# Designing a minibinder for an Enterobacterales alpha/beta hydrolase

The target is an alpha/beta hydrolase from Enterobacterales, or possibly one domain of it: MIDFDRYVEQAKSYGEWPGGHVEMSSGRVEGLSYRLYRQTAASADVMVVYHGGGVNSAAGYDVLARQLAAEPTLAVCLVDIRGHGDSTGERGTVERPERIWRDVDVILAEMRLRFPLARRHLLGHSSGAGMLLNYLTRYPCEQQADSLILLAPELGPFSGIARDLA

The starting minibinder has 66 residues: MRRRRRYRVRVHPVRIDGVEYDVIILEPEDDDGLIIIIIPVEPPYHLDERMFRLLKPLYRDLRRRR

Here is the predicted structure of the unmutated complex.
Amino acid sequence: MIDFDRYVEQAKSYGEWPGGHVEMSSGRVEGLSYRLYRQTAASADVMVVYHGGGVNSAAGYDVLARQLAAEPTLAVCLVDIRGHGDSTGERGTVERPERIWRDVDVILAEMRLRFPLARRHLLGHSSGAGMLLNYLTRYPCEQQADSLILLAPELGPFSGIARDLA
Amino acid sequence: MRRRRRYRVRVHPVRIDGVEYDVIILEPEDDDGLIIIIIPVEPPYHLDERMFRLLKPLYRDLRRRR
Repeated sequence: MIDFDRYVEQAKSYGEWPGGHVEMSSGRVEGLSYRLYRQTAASADVMVVYHGGGVNSAAGYDVLARQLAAEPTLAVCLVDIRGHGDSTGERGTVERPERIWRDVDVILAEMRLRFPLARRHLLGHSSGAGMLLNYLTRYPCEQQADSLILLAPELGPFSGIARDLA
Repeated sequence: MRRRRRYRVRVHPVRIDGVEYDVIILEPEDDDGLIIIIIPVEPPYHLDERMFRLLKPLYRDLRRRR
């Protein structure tokens, strides 16, 4: 159980995290491009981060990734969704949602190979959060994440979250 | 395997620098796959530093719990 009073106090007092040296490196798997932000080669946790729609911008998510990776034991994997950024996608063809959802399994498997002892977490913002929610509720996932973090998600009346909250 | 899960839902309103957020925590009954939602009570829904400030202590608490 999370001690929420303690959490709120920490959030209010939290300033710039005194970070170590955060390094960024690039990787690719099955046509997907990603960037890893970390302080060490051996991390206890890896957080896979999915951008929202709109073209706001690797720079905003780069800041998020670096702020999170200031935690010494956390690696952050910032992913370009298929058809976006440096990830490939067939031009002139509408990607099927199941292909986008399968890509989440692909990235999670890649992170298990790179960080075999780490817990794996999913984070999505806006439409990226909506995508992750659909992946978890509508796709037969082959991989399991240890947690899911949704920042300002797009929620529909029939999403699994909305149904569970009722 | 299972398509539906039961969750315990907790909603914690938090105010930082005059901006209100809801932090919604969904704890699955099988203790597998914690869900955390951070959403501003009112628009806009942009990423901002306050969302980062909400995330960092929460991650640290989750890490300690194992």

The site combines a strand edge with a neighbouring hydrophobic surface. The binder's third strand pairs with target L148, L150 and A152 through backbone hydrogen bonds. The loop that follows reaches target Y61 and H125, and the binder's helix lies across target Y7, L64 and L151, extending toward the acidic D45 and E71.

Every structure and binding effect described here is computed, not measured. Each variant is made from the parent sequence, the best design so far, and compared with it.

## 1. I38T+L47V

Is I38T+L47V predicted to improve on the starting design?

Prediction: No, a large step backward. Binder I38 rests on target L151 within the strand pairing, while binder L47 touches target Y61, H125 and L151. Threonine brings a hydroxyl into this greasy patch and valine has less reach than leucine. Either could be costly, but the variant cannot be placed reliably on the target, so its contacts are unknown.

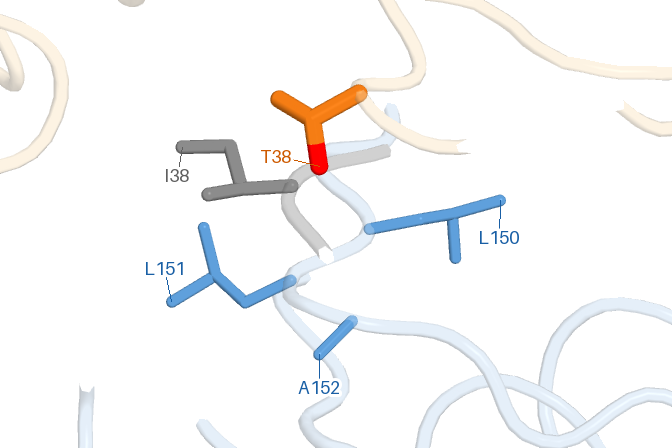
Binder I38T beside target L150, L151 and A152, with the old side chain gray, the new one orange and target residues blue. Here and below, any dashes link polar atoms that lie close in one sampled model; a bond that most other predictions lack is treated as absent in the text.

## 2. L34S+L54Y

Is L34S+L54Y expected to bind the target better than the parent sequence?

Prediction: No, it is far worse. Binder L34 pairs its backbone with target L148, and binder L54 lies against target Y7. No trustworthy arrangement emerges for the variant. Serine may weaken the strand, or the larger tyrosine may crowd the helix contact.

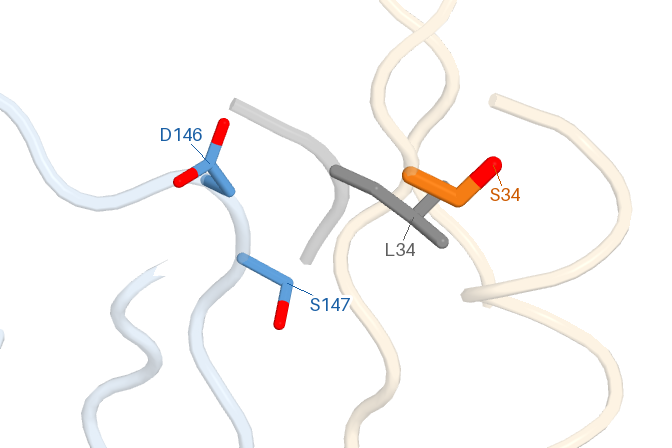
Binder L34S near target D146 and S147, with the variant overlaid on the earlier pose.

## 3. I36Q+I37L

True or false: I36Q+I37L would cost the binder some predicted binding.

Prediction: True, much is lost. Binder I36 hydrogen-bonds to the backbone of target L148 and L150 and touches I149, while binder I37 covers target L150 and P153. The variant's position is uncertain. Both mutations remove beta-branching, the fork next to the backbone that favors strands, so the pairing may suffer.

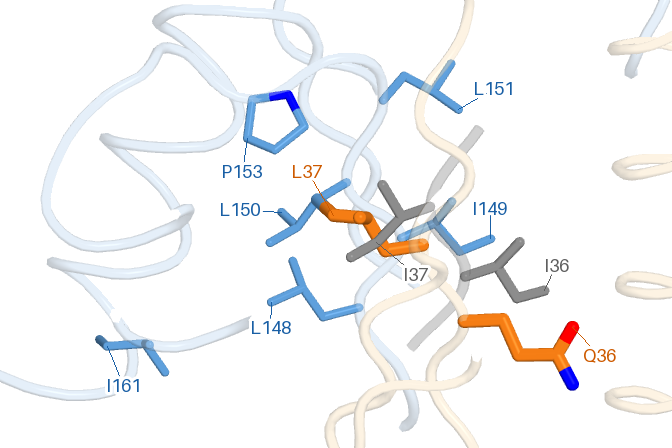
Binder I36Q+I37L alongside target L148 to L151 and P153.

## 4. M1L+R3V

Would you expect M1L+R3V to improve on the parent sequence?

Prediction: Yes, an improvement. Neither original residue holds a steady contact. Now binder L1 touches target L136, D146, S147 and L148 and bonds to the backbone of A145, while binder V3 meets target L136 and T137. Drawing the binder's N terminus into the interface probably explains the gain, and both mutations are carried forward.

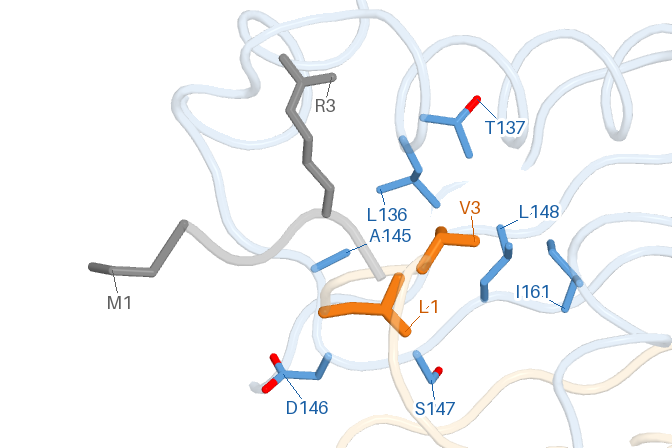
Binder M1L+R3V near target L136, T137 and A145 to L148, with the old binder overlaid on the new pose.

## 5. L47A+Y59R

Is L47A+Y59R an improvement in modelled binding?

Prediction: No, it's a step backward. Binder L47 reaches target Y61, L64, H125 and L151, whereas alanine keeps only H125. Binder R59 still touches target E71 and L74, but trades tyrosine's hydrogen bonds with D45 and T73 for one to the backbone of Q67. New contacts from binder M51 and F52 to target L151 apparently fail to compensate.

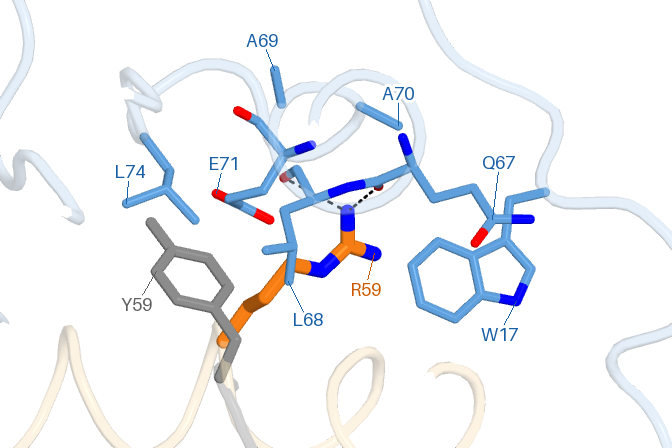
Binder Y59R among target Q67, L68, E71 and L74.

## 6. V23A+I39R

True or false: V23A+I39R would weaken computed binding.

Prediction: True, binding is lost. Binder V23 touches target Y7, while the smaller alanine meets target F4 instead. Binder position 39 only grazes the target, at P153 before and A152 after. Elsewhere, binder L1 loses target D146 and binder P40 loses target A152, but other contacts form, so the cause is unclear.

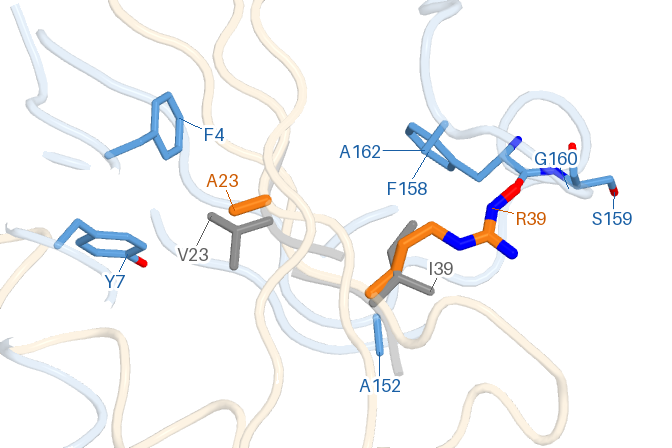
Binder V23A+I39R with target F4, Y7 and A152.

## 7. I38L+L47R

Is I38L+L47R predicted to improve on the parent sequence?

Prediction: No, a large step backward. Binder I38 and L47 both lean on target L151, and the latter also meets target Y61, L64 and H125. The variant finds no dependable fit. Burying arginine's charge in this largely nonpolar pocket is a likely penalty, although leucine's different shape at 38 could contribute.

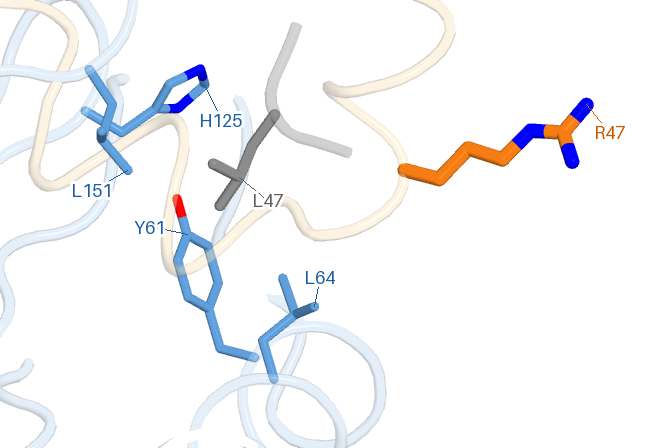
Binder L47R among target Y61, L64, H125 and L151, with the variant overlaid on the earlier pose.

## 8. L55E+L62D

Should L55E+L62D be expected to bind better than the parent sequence?

Prediction: No, it is far worse. Binder L55 sits against target L68 and L151, and the backbone of binder L62 bonds to target R119. Neither acidic replacement keeps a steady contact, and the binder adopts a different pose. A carboxylate facing leucines would give up water without gaining a partner, which plausibly contributes.

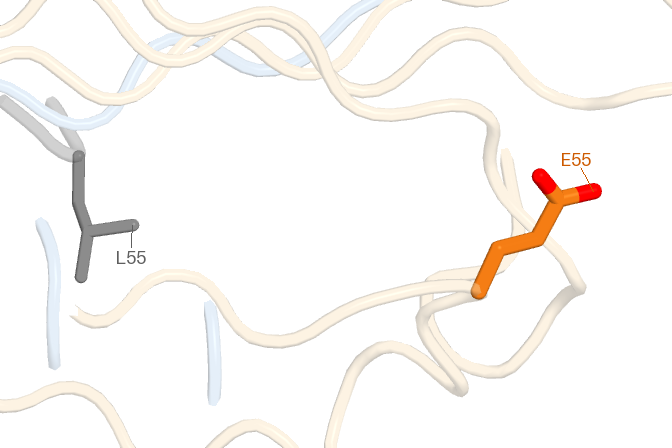
Binder L55E, with the old binder overlaid on the new pose and no target residue close enough to draw.

## 9. K56R+D61A

True or false: K56R+D61A would reduce predicted binding.

Prediction: False; it gains binding. Binder K56 touches target W17, whereas arginine lies along target Q67, L68, A70 and E71 and forms a salt bridge with E71. Binder A61 gives up aspartate's contact with target I2. Arginine's reach to the acidic patch is an appealing explanation, though the mutations are not tested separately. Both join the parent sequence.

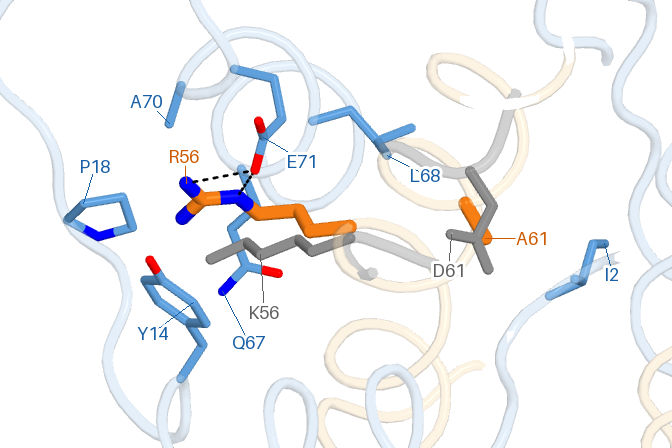
Binder K56R+D61A with target I2, Q67, L68, A70 and E71.

## 10. I36V+I38V+P57R

Would you predict that I36V+I38V+P57R improves on the parent sequence?

Prediction: Yes, an improvement. Both valines keep the strand's backbone bonds, and binder V38 still touches target L151, although binder V36 loses target I149. Binder position 57 has no steady contact in the parent or the variant, but replacing proline may regularize the helix.

Elsewhere, binder P40, L47 and F52 gain target A152, L64 and Y14 respectively, while binder L55 loses target L68. Unlike threonine or leucine at 38, valine is both nonpolar and beta-branched, which may be why it fits. All three mutations are kept.

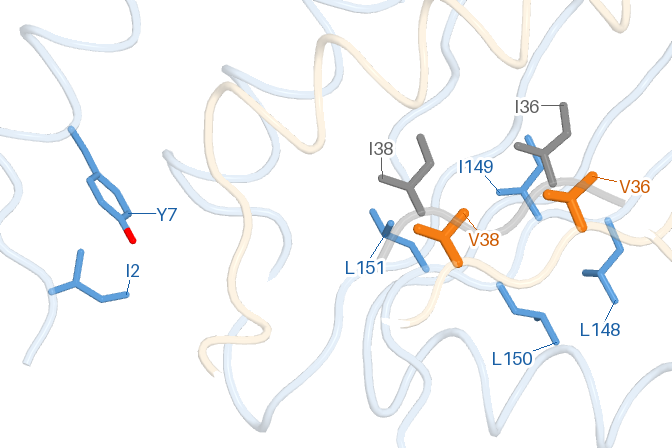
Binder I36V+I38V alongside target L148 to L151.

## 11. I37R+R60L

Is I37R+R60L an improvement in computed binding?

Prediction: No, it's a large step backward. Binder I37 covers target L150 and P153, and binder R60 forms a salt bridge with target E71. The variant cannot be positioned with confidence. It offers charge to a nonpolar surface and removes charge beside an acid, so both mutations look mismatched.

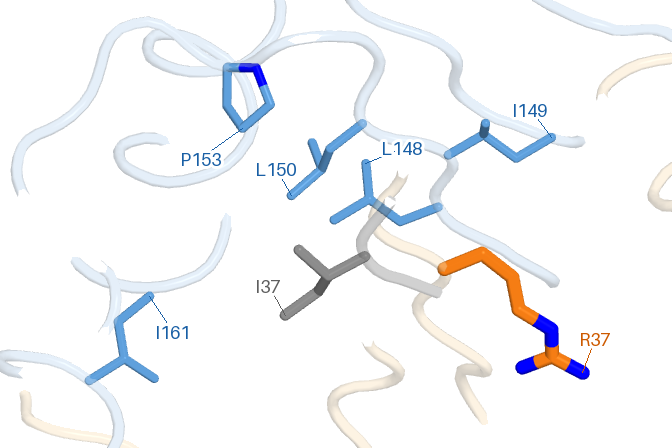
Binder I37R near target L148, L150 and P153.

## 12. L34V+F52I

True or false: L34V+F52I would cost the binder some modelled binding.

Prediction: False; it gains binding. Binder V34 keeps the backbone bond to target L148, adds one to D146 and touches S147, extending the pairing as a strand-favoring residue might. Binder I52 retains target L64 and Q67 while exchanging Y14 and V63 for Y7. Binder R2 also reaches target Q144. Either mutation could drive the gain, and both are carried forward.

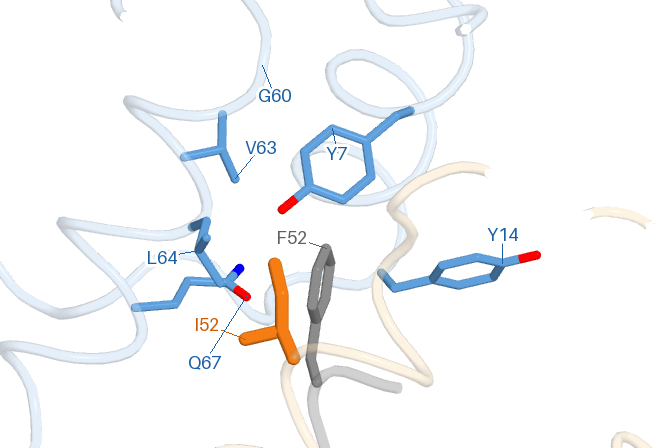
Binder F52I among target Y7, Y14, V63, L64 and Q67.

## 13. I37V+D48I

Is I37V+D48I predicted to be better than the parent sequence?

Prediction: No, a step backward. Binder V37 preserves the contacts with target L150 and P153. Binder D48 only brushes target Y7, whereas isoleucine settles on target G60 and L64. Meanwhile binder L47 loses target Y61 and L64, and binder Y45 loses its backbone bond to target H125. The added hydrophobic residue may pull the loop out of place.

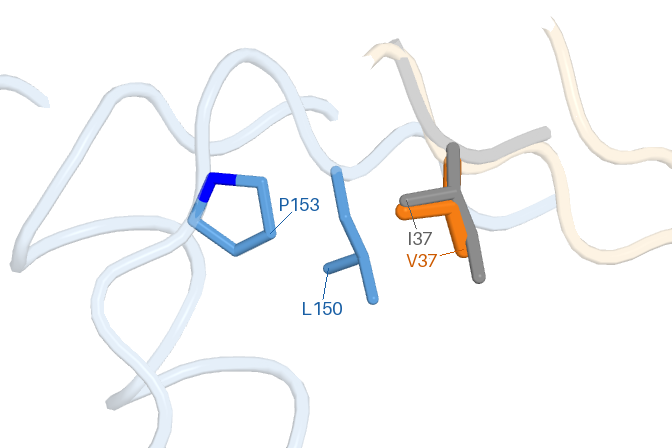
Binder I37V against target L150 and P153.

## 14. L1M+I37V

Is L1M+I37V expected to bind the target more strongly?

Prediction: No, it's on par, and the parent sequence stays. Binder M1 loses leucine's contacts with target A145, S147 and L148, while binder L62 picks up target S147. Binder V37 again keeps target L150 and P153. Its apparent harmlessness here points toward D48I as the previous variant's problem, without proving it.

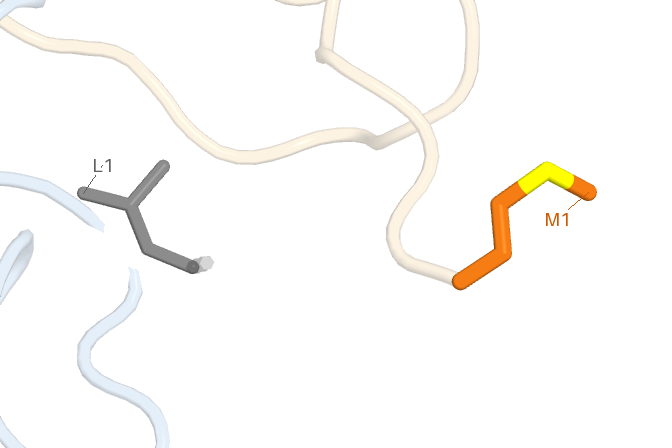
Binder L1M, with the old binder overlaid on the new pose and no target residue near enough to show.

## 15. V34A+I52M

True or false: V34A+I52M would lower predicted binding.

Prediction: True, binding is lost. Binder A34 keeps the backbone bonds but no longer touches target S147. Binder M52 holds target L64 and gains L68, yet loses Y7 and Q67, and binder L58 leaves target I149. Alanine's weaker strand preference and methionine's flexibility may both loosen the fit.

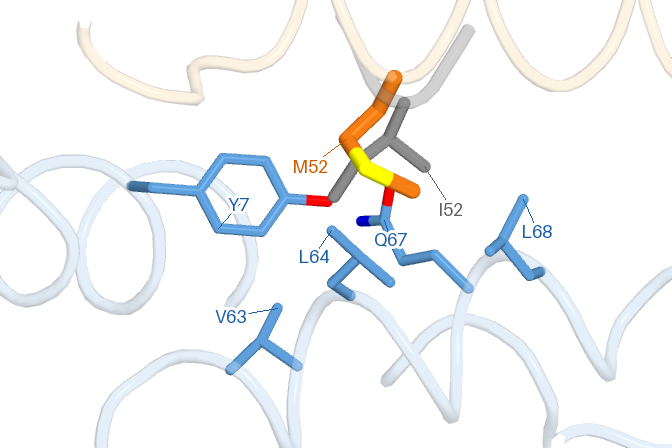
Binder I52M among target Y7, L64, Q67 and L68.

## 16. R53G+R65S

Would you expect R53G+R65S to improve on the parent sequence?

Prediction: No, a step backward. Binder position 53 has no steady contact either way, and position 65 only skims target R119, so their contacts do not explain the result. The pose shifts, with binder V3 gaining target L165 and binder R2 losing target Q144. Glycine may destabilize the binder's helix.

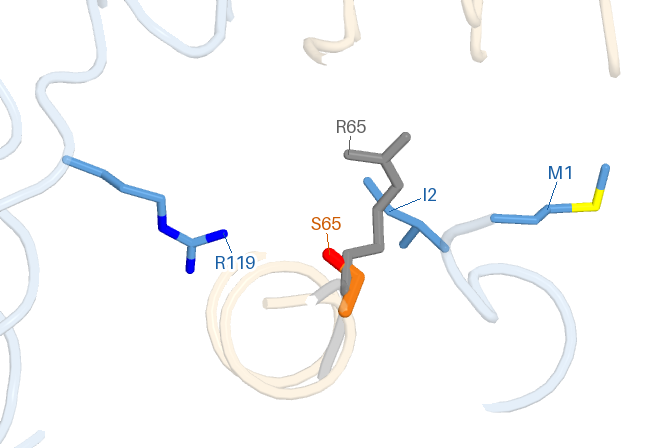
Binder R65S near target M1, I2 and R119, with the old binder overlaid on the new pose.

## 17. V34H+R60E

Is V34H+R60E an improvement in modelled binding?

Prediction: No, it's a step backward. Binder H34 maintains the backbone pairing but loses target S147. Binder E60 replaces a salt bridge to target E71 with a nearby like charge, which should repel. Binder L1 also loses its backbone bond to target A145, so the cost may be spread across the interface.

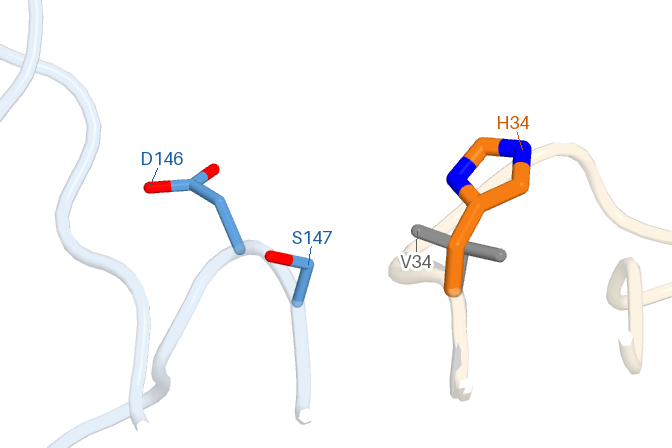
Binder V34H beside target D146 and S147.

## 18. E49R+L58I

True or false: E49R+L58I would cost the binder some computed binding.

Prediction: False; binding is retained at about the same level. Binder R49 has a fainter contact with target Y14 than glutamate does, and binder I58 likewise eases away from target I149. New packing of binder R56 against target E71 and binder L62 against target S147 may offset this. The parent sequence is unchanged.

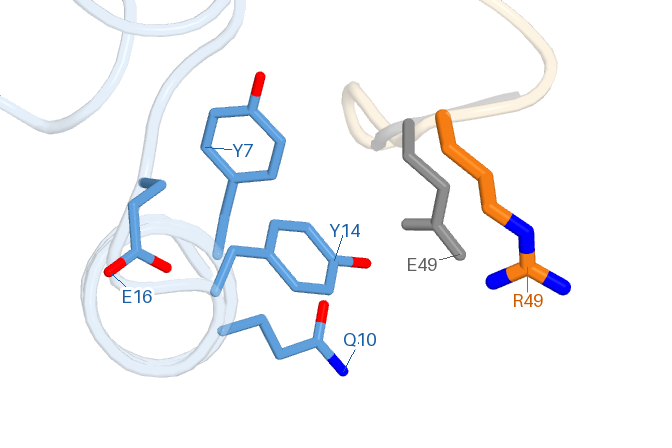
Binder E49R near target Y7, Q10, Y14 and E16.

## The resulting design

The best design overall is variant 12: LRVRRRYRVRVHPVRIDGVEYDVIILEPEDDDGVIVIVIPVEPPYHLDERMIRLLRRLYRALRRRR

It carries M1L+R3V+L34V+I36V+I38V+F52I+K56R+P57R+D61A. It is predicted to be far better than the start, and its interface is modelled with confidence.

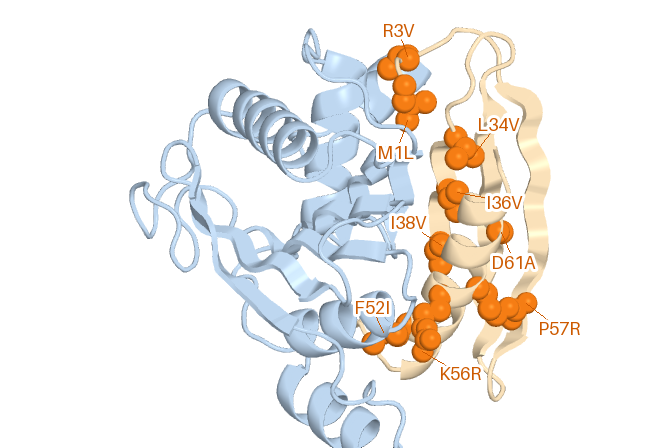
The final complex, with the target pale blue, the binder pale orange and side chains that differ from the start as orange spheres.

## What this target wants from a binder

The predictions favor a binder strand at 34 to 38 that pairs with the target backbone from D146 to A152 and carries nonpolar, beta-branched side chains. Beside it, they favor leucine at binder 47 for the pocket around target Y61 and H125, isoleucine at 52 against target Y7 and L64, and leucine at 55 against target L123 and L151. Hydrophobic residues at binder 1 and 3 extend the interface toward target L148 and L136.

Around target E71, they favor arginines at binder 56, 60 and 63, with binder Y59 hydrogen-bonding to target D45 and T73.

They disfavor variants with charge at binder 37, 47 or 55, polar replacements in the pairing strand, an acid at 60, glycine in the helix or isoleucine at 48. Because every variant combines mutations, these preferences for individual positions remain inferences.